# A helical minibinder against RNA 2',3'-cyclic phosphodiesterase

An exposed phenylalanine on a β-strand marked this site on the RNA 2',3'-cyclic phosphodiesterase of *Balneatrix alpica*, with arginines and a serine-containing loop around it. The starting binder was a helical protein of 64 residues.

Target: MSVQRIFIALPVPPELGQLWLSKVPEVLEGVGALNLQPLANLHLTLAFLGDWPLTQQQVLQQSLAQVCRQHSPFTLTVSQLGGWQLSAKRGLWVAWPERSLPLLNLQQQLNQSCQQLGWVASSQTYRPHITLARYRGQAHSEVEKPLAAASWRVDQVIIYRSDLGQQNSIYTPLASLPLAGKALE

Starting binder: QSEEEEAKIKAAMDDFMDPEQKRQFREFRKRQRGSGGSFAEIFQEFFREFMGEAAFAEAFLAFF

Co-folded model of the target and the binder:
Amino acid sequence: MSVQRIFIALPVPPELGQLWLSKVPEVLEGVGALNLQPLANLHLTLAFLGDWPLTQQQVLQQSLAQVCRQHSPFTLTVSQLGGWQLSAKRGLWVAWPERSLPLLNLQQQLNQSCQQLGWVASSQTYRPHITLARYRGQAHSEVEKPLAAASWRVDQVIIYRSDLGQQNSIYTPLASLPLAGKALE
Amino acid sequence: QSEEEEAKIKAAMDDFMDPEQKRQFREFRKRQRGSGGSFAEIFQEFFREFMGEAAFAEAFLAFF
């Protein structure tokens, strides 16, 4: 069975991505230098599906498109960057979106559709974030970095294919799924 | 092919997990014997359930 490694995510506006990347510290106490994400790779993950059968790609796209048509565009806001220690050996530097009920509702319904198609979701609480950099080791302190609030309109969900590159993963958009709006034309 | 995938998973485990988490995975895998799941499927289930979706996604994006 042929598969593709895929995830579903919100795109990040390039001007905001550039701003946030410029604010990543060069070093963190305890771990040293951070490995920045390329601007083109910035995204807000809604679900990482992993290996997905090619024979199920069309039904996935159709199912998720129907969910997206039931949700209106909404605003997300970032006013804080910070560290997220994932394990004793790895962590992320991220942009933290402010709590958004429209985002959480969208993510929940998209996840339910994926599960109806056989995907097994984690029981862990979903923590929306935009990864800006990765680091190895264990940071000695958690650092939060407040920023002037930046907001943008979320109006689409992207299905991405992920492939390994030499330095970074390569993300290829497979489909763009618009959210419903009052001007659906 | 299977051997190469297992080596990548073990490298990801070494990079993400401390010794206690590796021990927990080994015990989890023993309980999954006879279930028919591949090493990659068992790793995926453990990682998502006990390490979380974000850590799983980063391990896959970094190593696969």

All complexes here were predicted, and every effect on binding was computed from their interfaces rather than measured. Each mutant was built on, and compared with, the best design so far, the incumbent.

## Helices 1 and 3 at the rim

D15T replaced a helix 1 aspartate that lay against the target's Arg90 and formed salt bridges with Arg90 and Arg136. Predicted binding was weaker. The mutant could not be placed reliably, but losing a negative charge beside these arginines was a plausible cause.

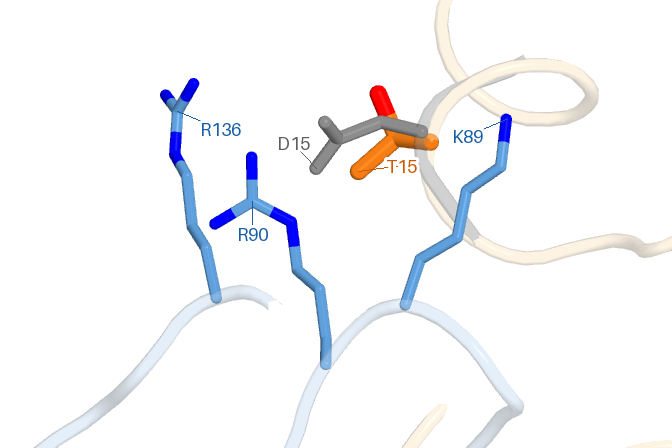
D15T near the target's Lys89, Arg90 and Arg136, with the old side chain gray, the new one orange and target residues blue. In every panel, a dashed line is a polar contact in that particular model; the text counts only contacts that most of the models share.

R48E reversed a charge in helix 3. The binder's Arg48 had rested on the target's Trp119 and hydrogen-bonded to the backbone of Phe48 and Val120, while its own backbone bonded to Ser122. The mutant ranked lower, and its pose was uncertain. Glutamate cannot donate hydrogen bonds to backbone carbonyls as arginine does, which may have mattered.

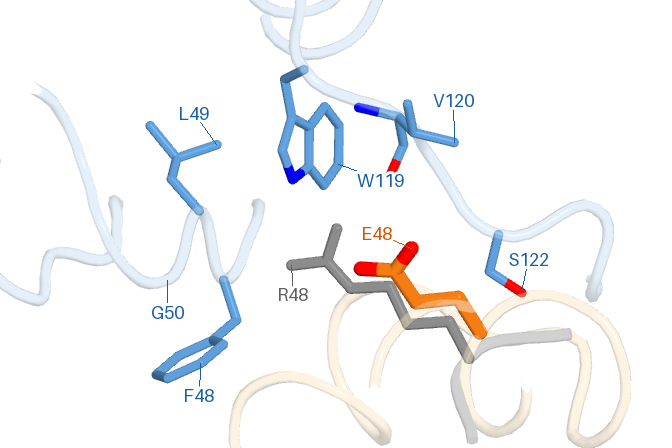
R48E, laid onto the earlier design's pose, with the target's Phe48, Trp119, Val120 and Ser122.

## Helix 4 across the strands

E49N, A54L and F60H came together. Glu49, in helix 3, had hydrogen-bonded to the target's Ser123; in helix 4, Ala54 had touched Trp84, and Phe60 had lain on Arg5 and Phe48. The combination was predicted to diminish binding. With no dependable structure, no single substitution could be blamed.

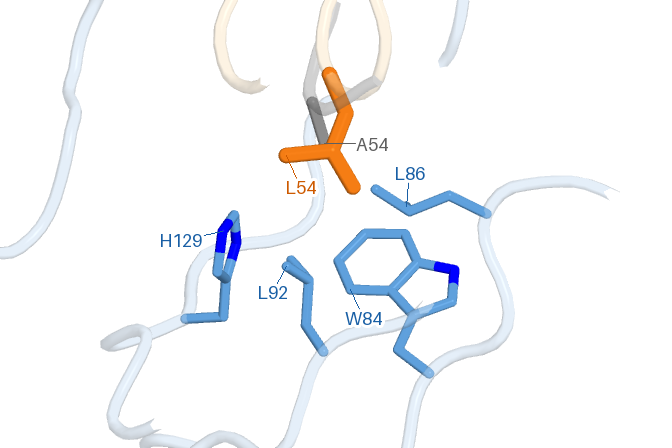
A54L among the target's Trp84, Leu86, Leu92 and His129.

The next mutant combined D14Q, F60Y and F63V. The backbone of Asp14 had bonded to the target's Lys89, Phe60 had covered Arg5 and Phe48, and Phe63 had only grazed Arg90. It ranked about level with the incumbent and was not kept. Its placement was too uncertain to interpret.

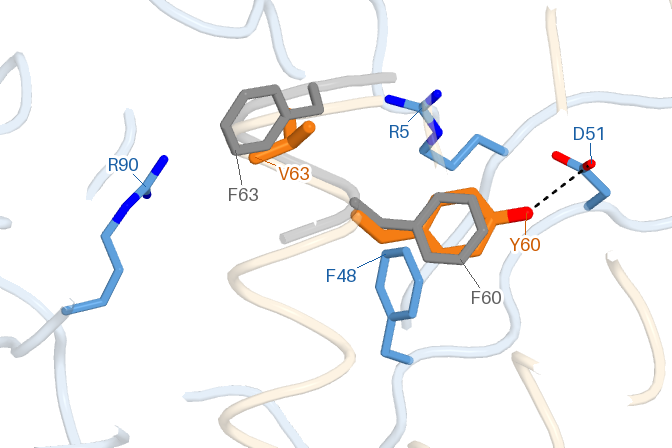
F60Y and F63V with the target's Arg5, Phe48, Asp51 and Arg90.

F63V was then tested alone, removing the ring that skimmed the target's Arg90. Predicted binding was weaker, again without a trustworthy pose. So faint a contact hardly explained the loss. The comparison hinted that D14Q or F60Y had compensated in the preceding mutant.

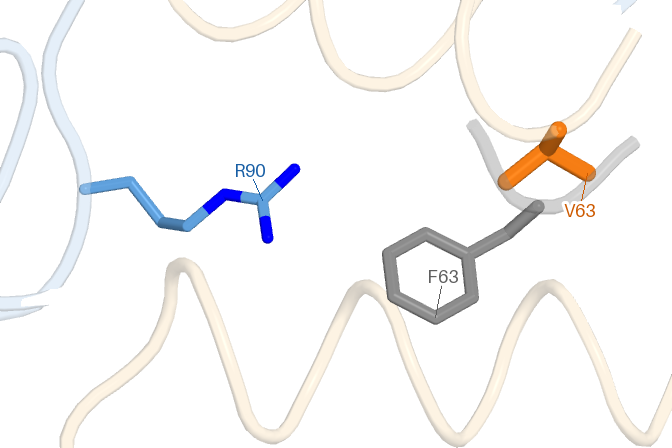
F63V beside the target's Arg90.

E53R put a positive charge in helix 4, where glutamate had leaned on the target's Ser122. This mutant ranked lower. Its new contacts could not be established, though a long cationic side chain may have been a poor match for an already arginine-rich site.

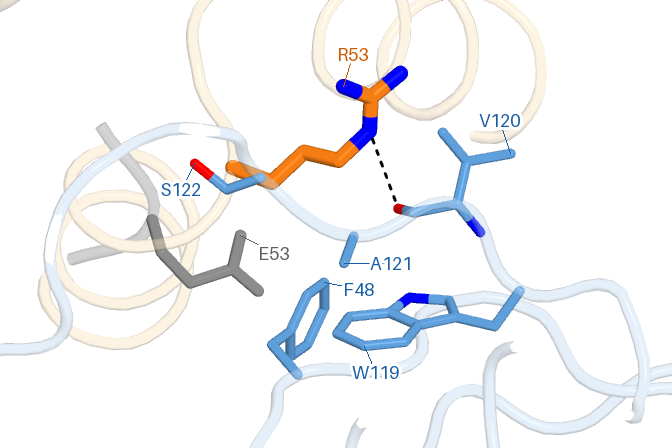
E53R near the target's Phe48 and the loop from Trp119 to Ser122.

A57E lengthened a helix 4 alanine that had sat against the target's Phe48. It was predicted to boost binding greatly, and the mutant became the incumbent. Glu57 kept the Phe48 contact, lay along Thr45 and hydrogen-bonded to His43 and Thr45. Its methylenes apparently preserved the packing while its carboxylate reached polar partners unavailable to alanine.

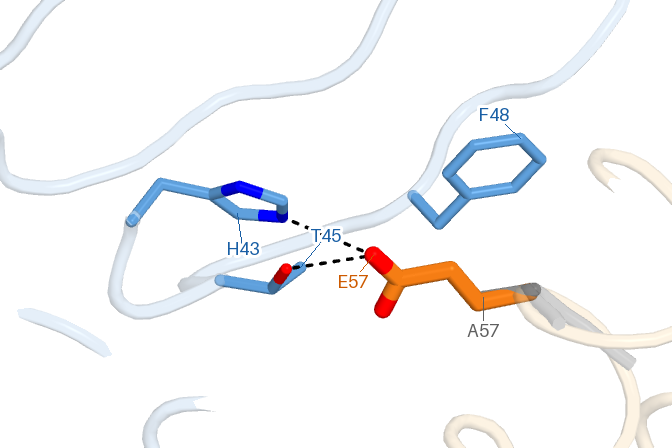
A57E with the target's His43, Thr45 and Phe48.

L61K, one turn along, replaced a leucine that also rested on the target's Phe48. Predicted binding was weaker. Lys61 lay against Phe48 and Tyr171 but brought its charge close to Arg134. The binder also lost the Glu57 bond to His43, the Asp15 backbone bond to Ser87 and the Phe63 contact with Arg90. Repulsion from Arg134 may have unsettled the interface.

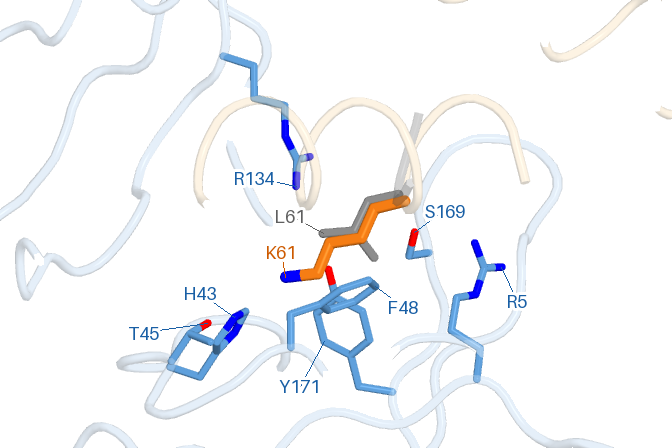
L61K among the target's His43, Phe48, Arg134 and Tyr171.

A62L enlarged an alanine that just brushed the target's Arg90. The mutant ranked lower. Leucine made no closer contact, and although the binder's Ala55 now met Leu86, Phe63 left Arg90 and Glu53 left Trp119. The backbone bond to Ser87 passed from Asp15 to Phe16. The extra bulk seemed to shift the binder without adding useful packing of its own.

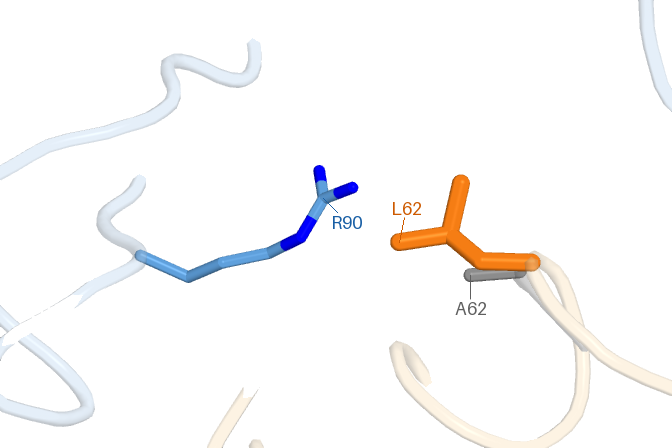
A62L beside the target's Arg90.

F50L, E58D and F64A shortened side chains together. Phe50 had grazed the target's Gln124; Glu58 had lain on Leu86, Leu92 and Arg134, forming a salt bridge with that arginine; and the backbone of Phe64 had bonded to Arg5. The set was predicted to diminish binding. Asp58 paired with Arg90 and Arg134 but gave up the leucines, Ala64 lost the Arg5 bond, and the binder's Arg48 disengaged from Phe48 and Trp119. Glutamate's reach may have mattered as well as its charge, though this was not isolated.

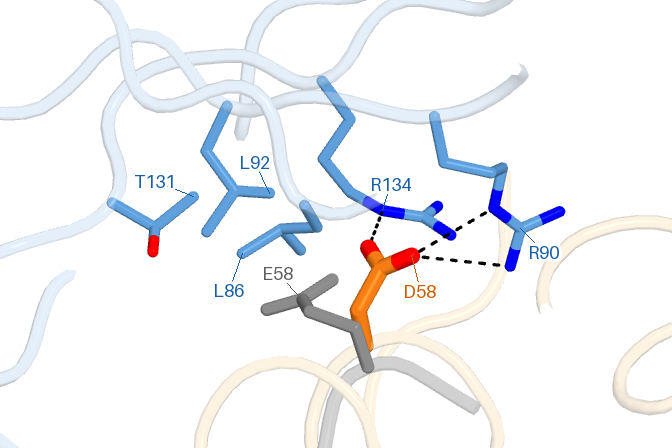
E58D with the target's Leu86, Arg90, Leu92 and Arg134.

F60W enlarged the ring lying over the target's Arg5, Phe48 and Gly50. Predicted binding was weaker. Tryptophan kept Arg5 and Phe48 and exchanged Gly50 for Asp51, but the binder's Asp15 no longer lay on Arg90, nor Arg48 on Trp119. The indole may have been too large to fit without displacing distant contacts.

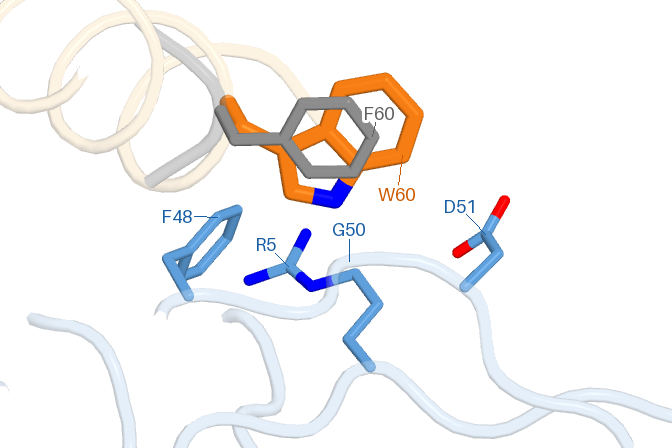
F60W over the target's Arg5, Phe48, Gly50 and Asp51.

## The arginines, Leu86 and the serine loop

D15W, E49T and E58W each removed a carboxylate. Asp15 had paired with the target's Arg90 and Arg136, Glu49 had bonded to Ser123 and Gln124, and Glu58 had joined Arg134 across Leu86 and Leu92. The mutant ranked far lower and had no credible pose. Trading salt bridges for bulky rings was a likely cause, although the individual effects could not be separated.

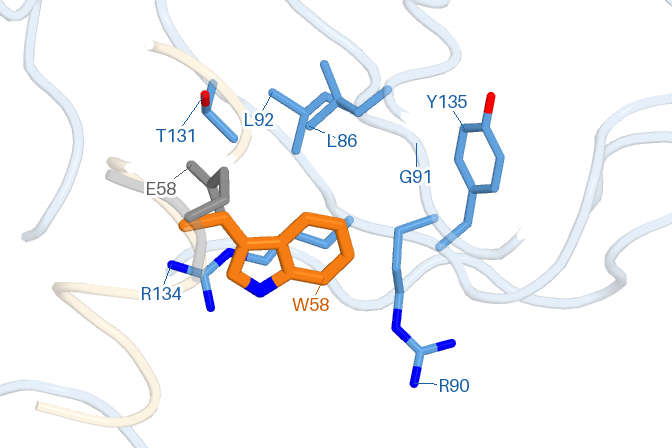
E58W amid the target's Leu86, Arg90, Leu92 and Arg134.

A55V added methyl groups to a helix 4 alanine that was only just within reach of the target's Leu86. Predicted binding was stronger, and this mutant took over as incumbent. Val55 settled against Leu86, probably filling a small hydrophobic gap. Elsewhere, the binder's Glu53 met Ala47 and Glu49 switched to main-chain bonding with Ser123, while Arg48 lost its bond to the target's Phe48.

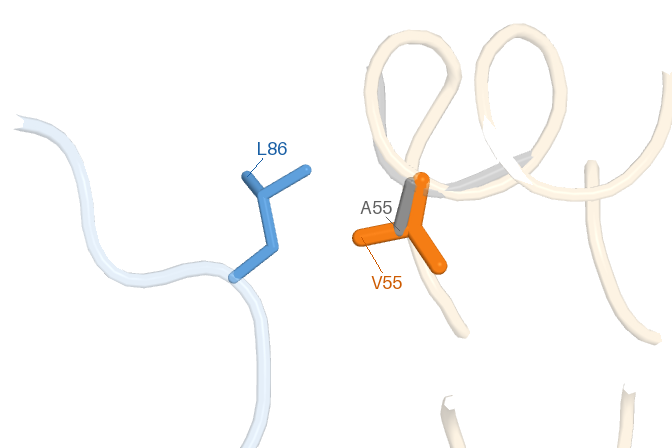
A55V next to the target's Leu86.

D15E, Q44R and F64T followed. Asp15 had engaged the target's Ser87 and Arg90, Gln44 had scarcely reached Asp51, and Phe64 had bonded to Arg5 through its backbone. Together they were predicted to diminish binding sharply. Yet Glu15 formed salt bridges with Arg90 and Arg136, Arg44 paired with Asp51, and Thr64 kept the Arg5 bond. Glu49 lost its backbone-to-backbone bond with Ser123 and Phe56 left Gly50, but the contacts did not account for so large a drop.

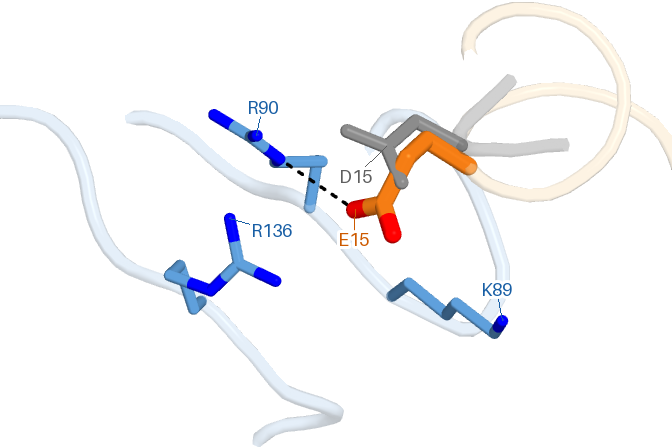
D15E near the target's Lys89, Arg90 and Arg136.

## The strand around Phe48

E53Q, F60Y and L61N altered residues that all touched the target's Phe48. Glu53 had also lain on Ala47 and bonded to the Phe48 backbone, while Phe60 had extended to Arg5, Gly50 and Asp51. The mutant ranked higher and became the incumbent. Gln53 kept the backbone bond and lay on Thr45 and Ala47, Tyr60 stayed on Arg5 and Phe48, and Asn61 traded its packing for a hydrogen bond to Ser169. Neutral polar groups may have suited these positions, but the credit belonged to the set.

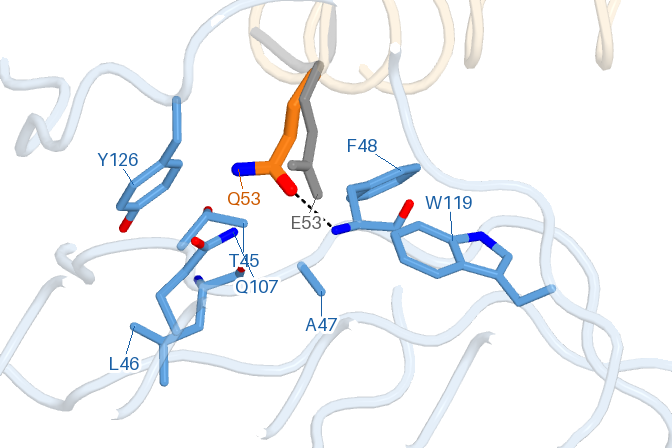
E53Q with the target's Thr45, Ala47, Phe48 and Trp119.

## The assembled interface

The best design carried E53Q, A55V, A57E, F60Y and L61N, all in helix 4. It ranked far higher than the starting binder, and its interface was predicted with confidence.

Final binder: QSEEEEAKIKAAMDDFMDPEQKRQFREFRKRQRGSGGSFAEIFQEFFREFMGQAVFEEAYNAFF

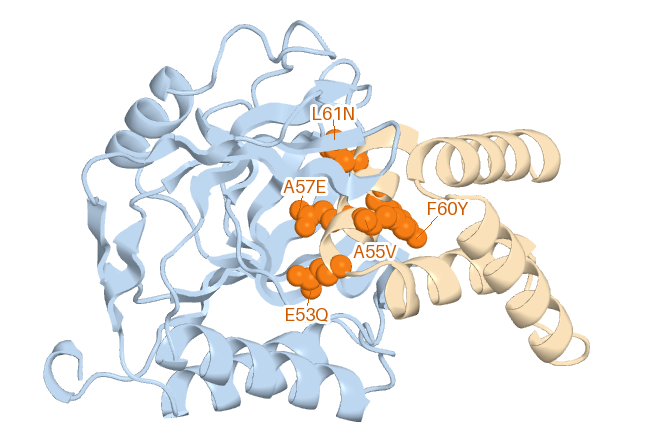
The final complex, with the target pale blue, the binder pale orange and side chains that differ from the start as orange spheres.

The predictions favored a helix covering the target's Phe48 with the binder's Phe56, Glu57 and a phenyl-sized ring at position 60. The clearest gain came from Glu57 reaching His43 and Thr45, followed by a small hydrophobic residue, Val55, against Leu86. The target's arginines were best met by acids, Asp15 for Arg90 and Arg136 and Glu58 for Arg134. The binder's Arg48 and the backbone of residues 49 and 50 held the loop from Trp119 to Gln124. Neutral amides at 53 and 61 were favored, though only tested together with Tyr60.

The predictions disfavored positive charge at binder positions 53 and 61, glutamate at 48, threonine at 15, tryptophan at 60, leucine at 62 and, on its own, valine at 63. Added salt bridges did not guarantee stronger predicted binding, and lower-ranked mutants often lost contacts far from the substitution.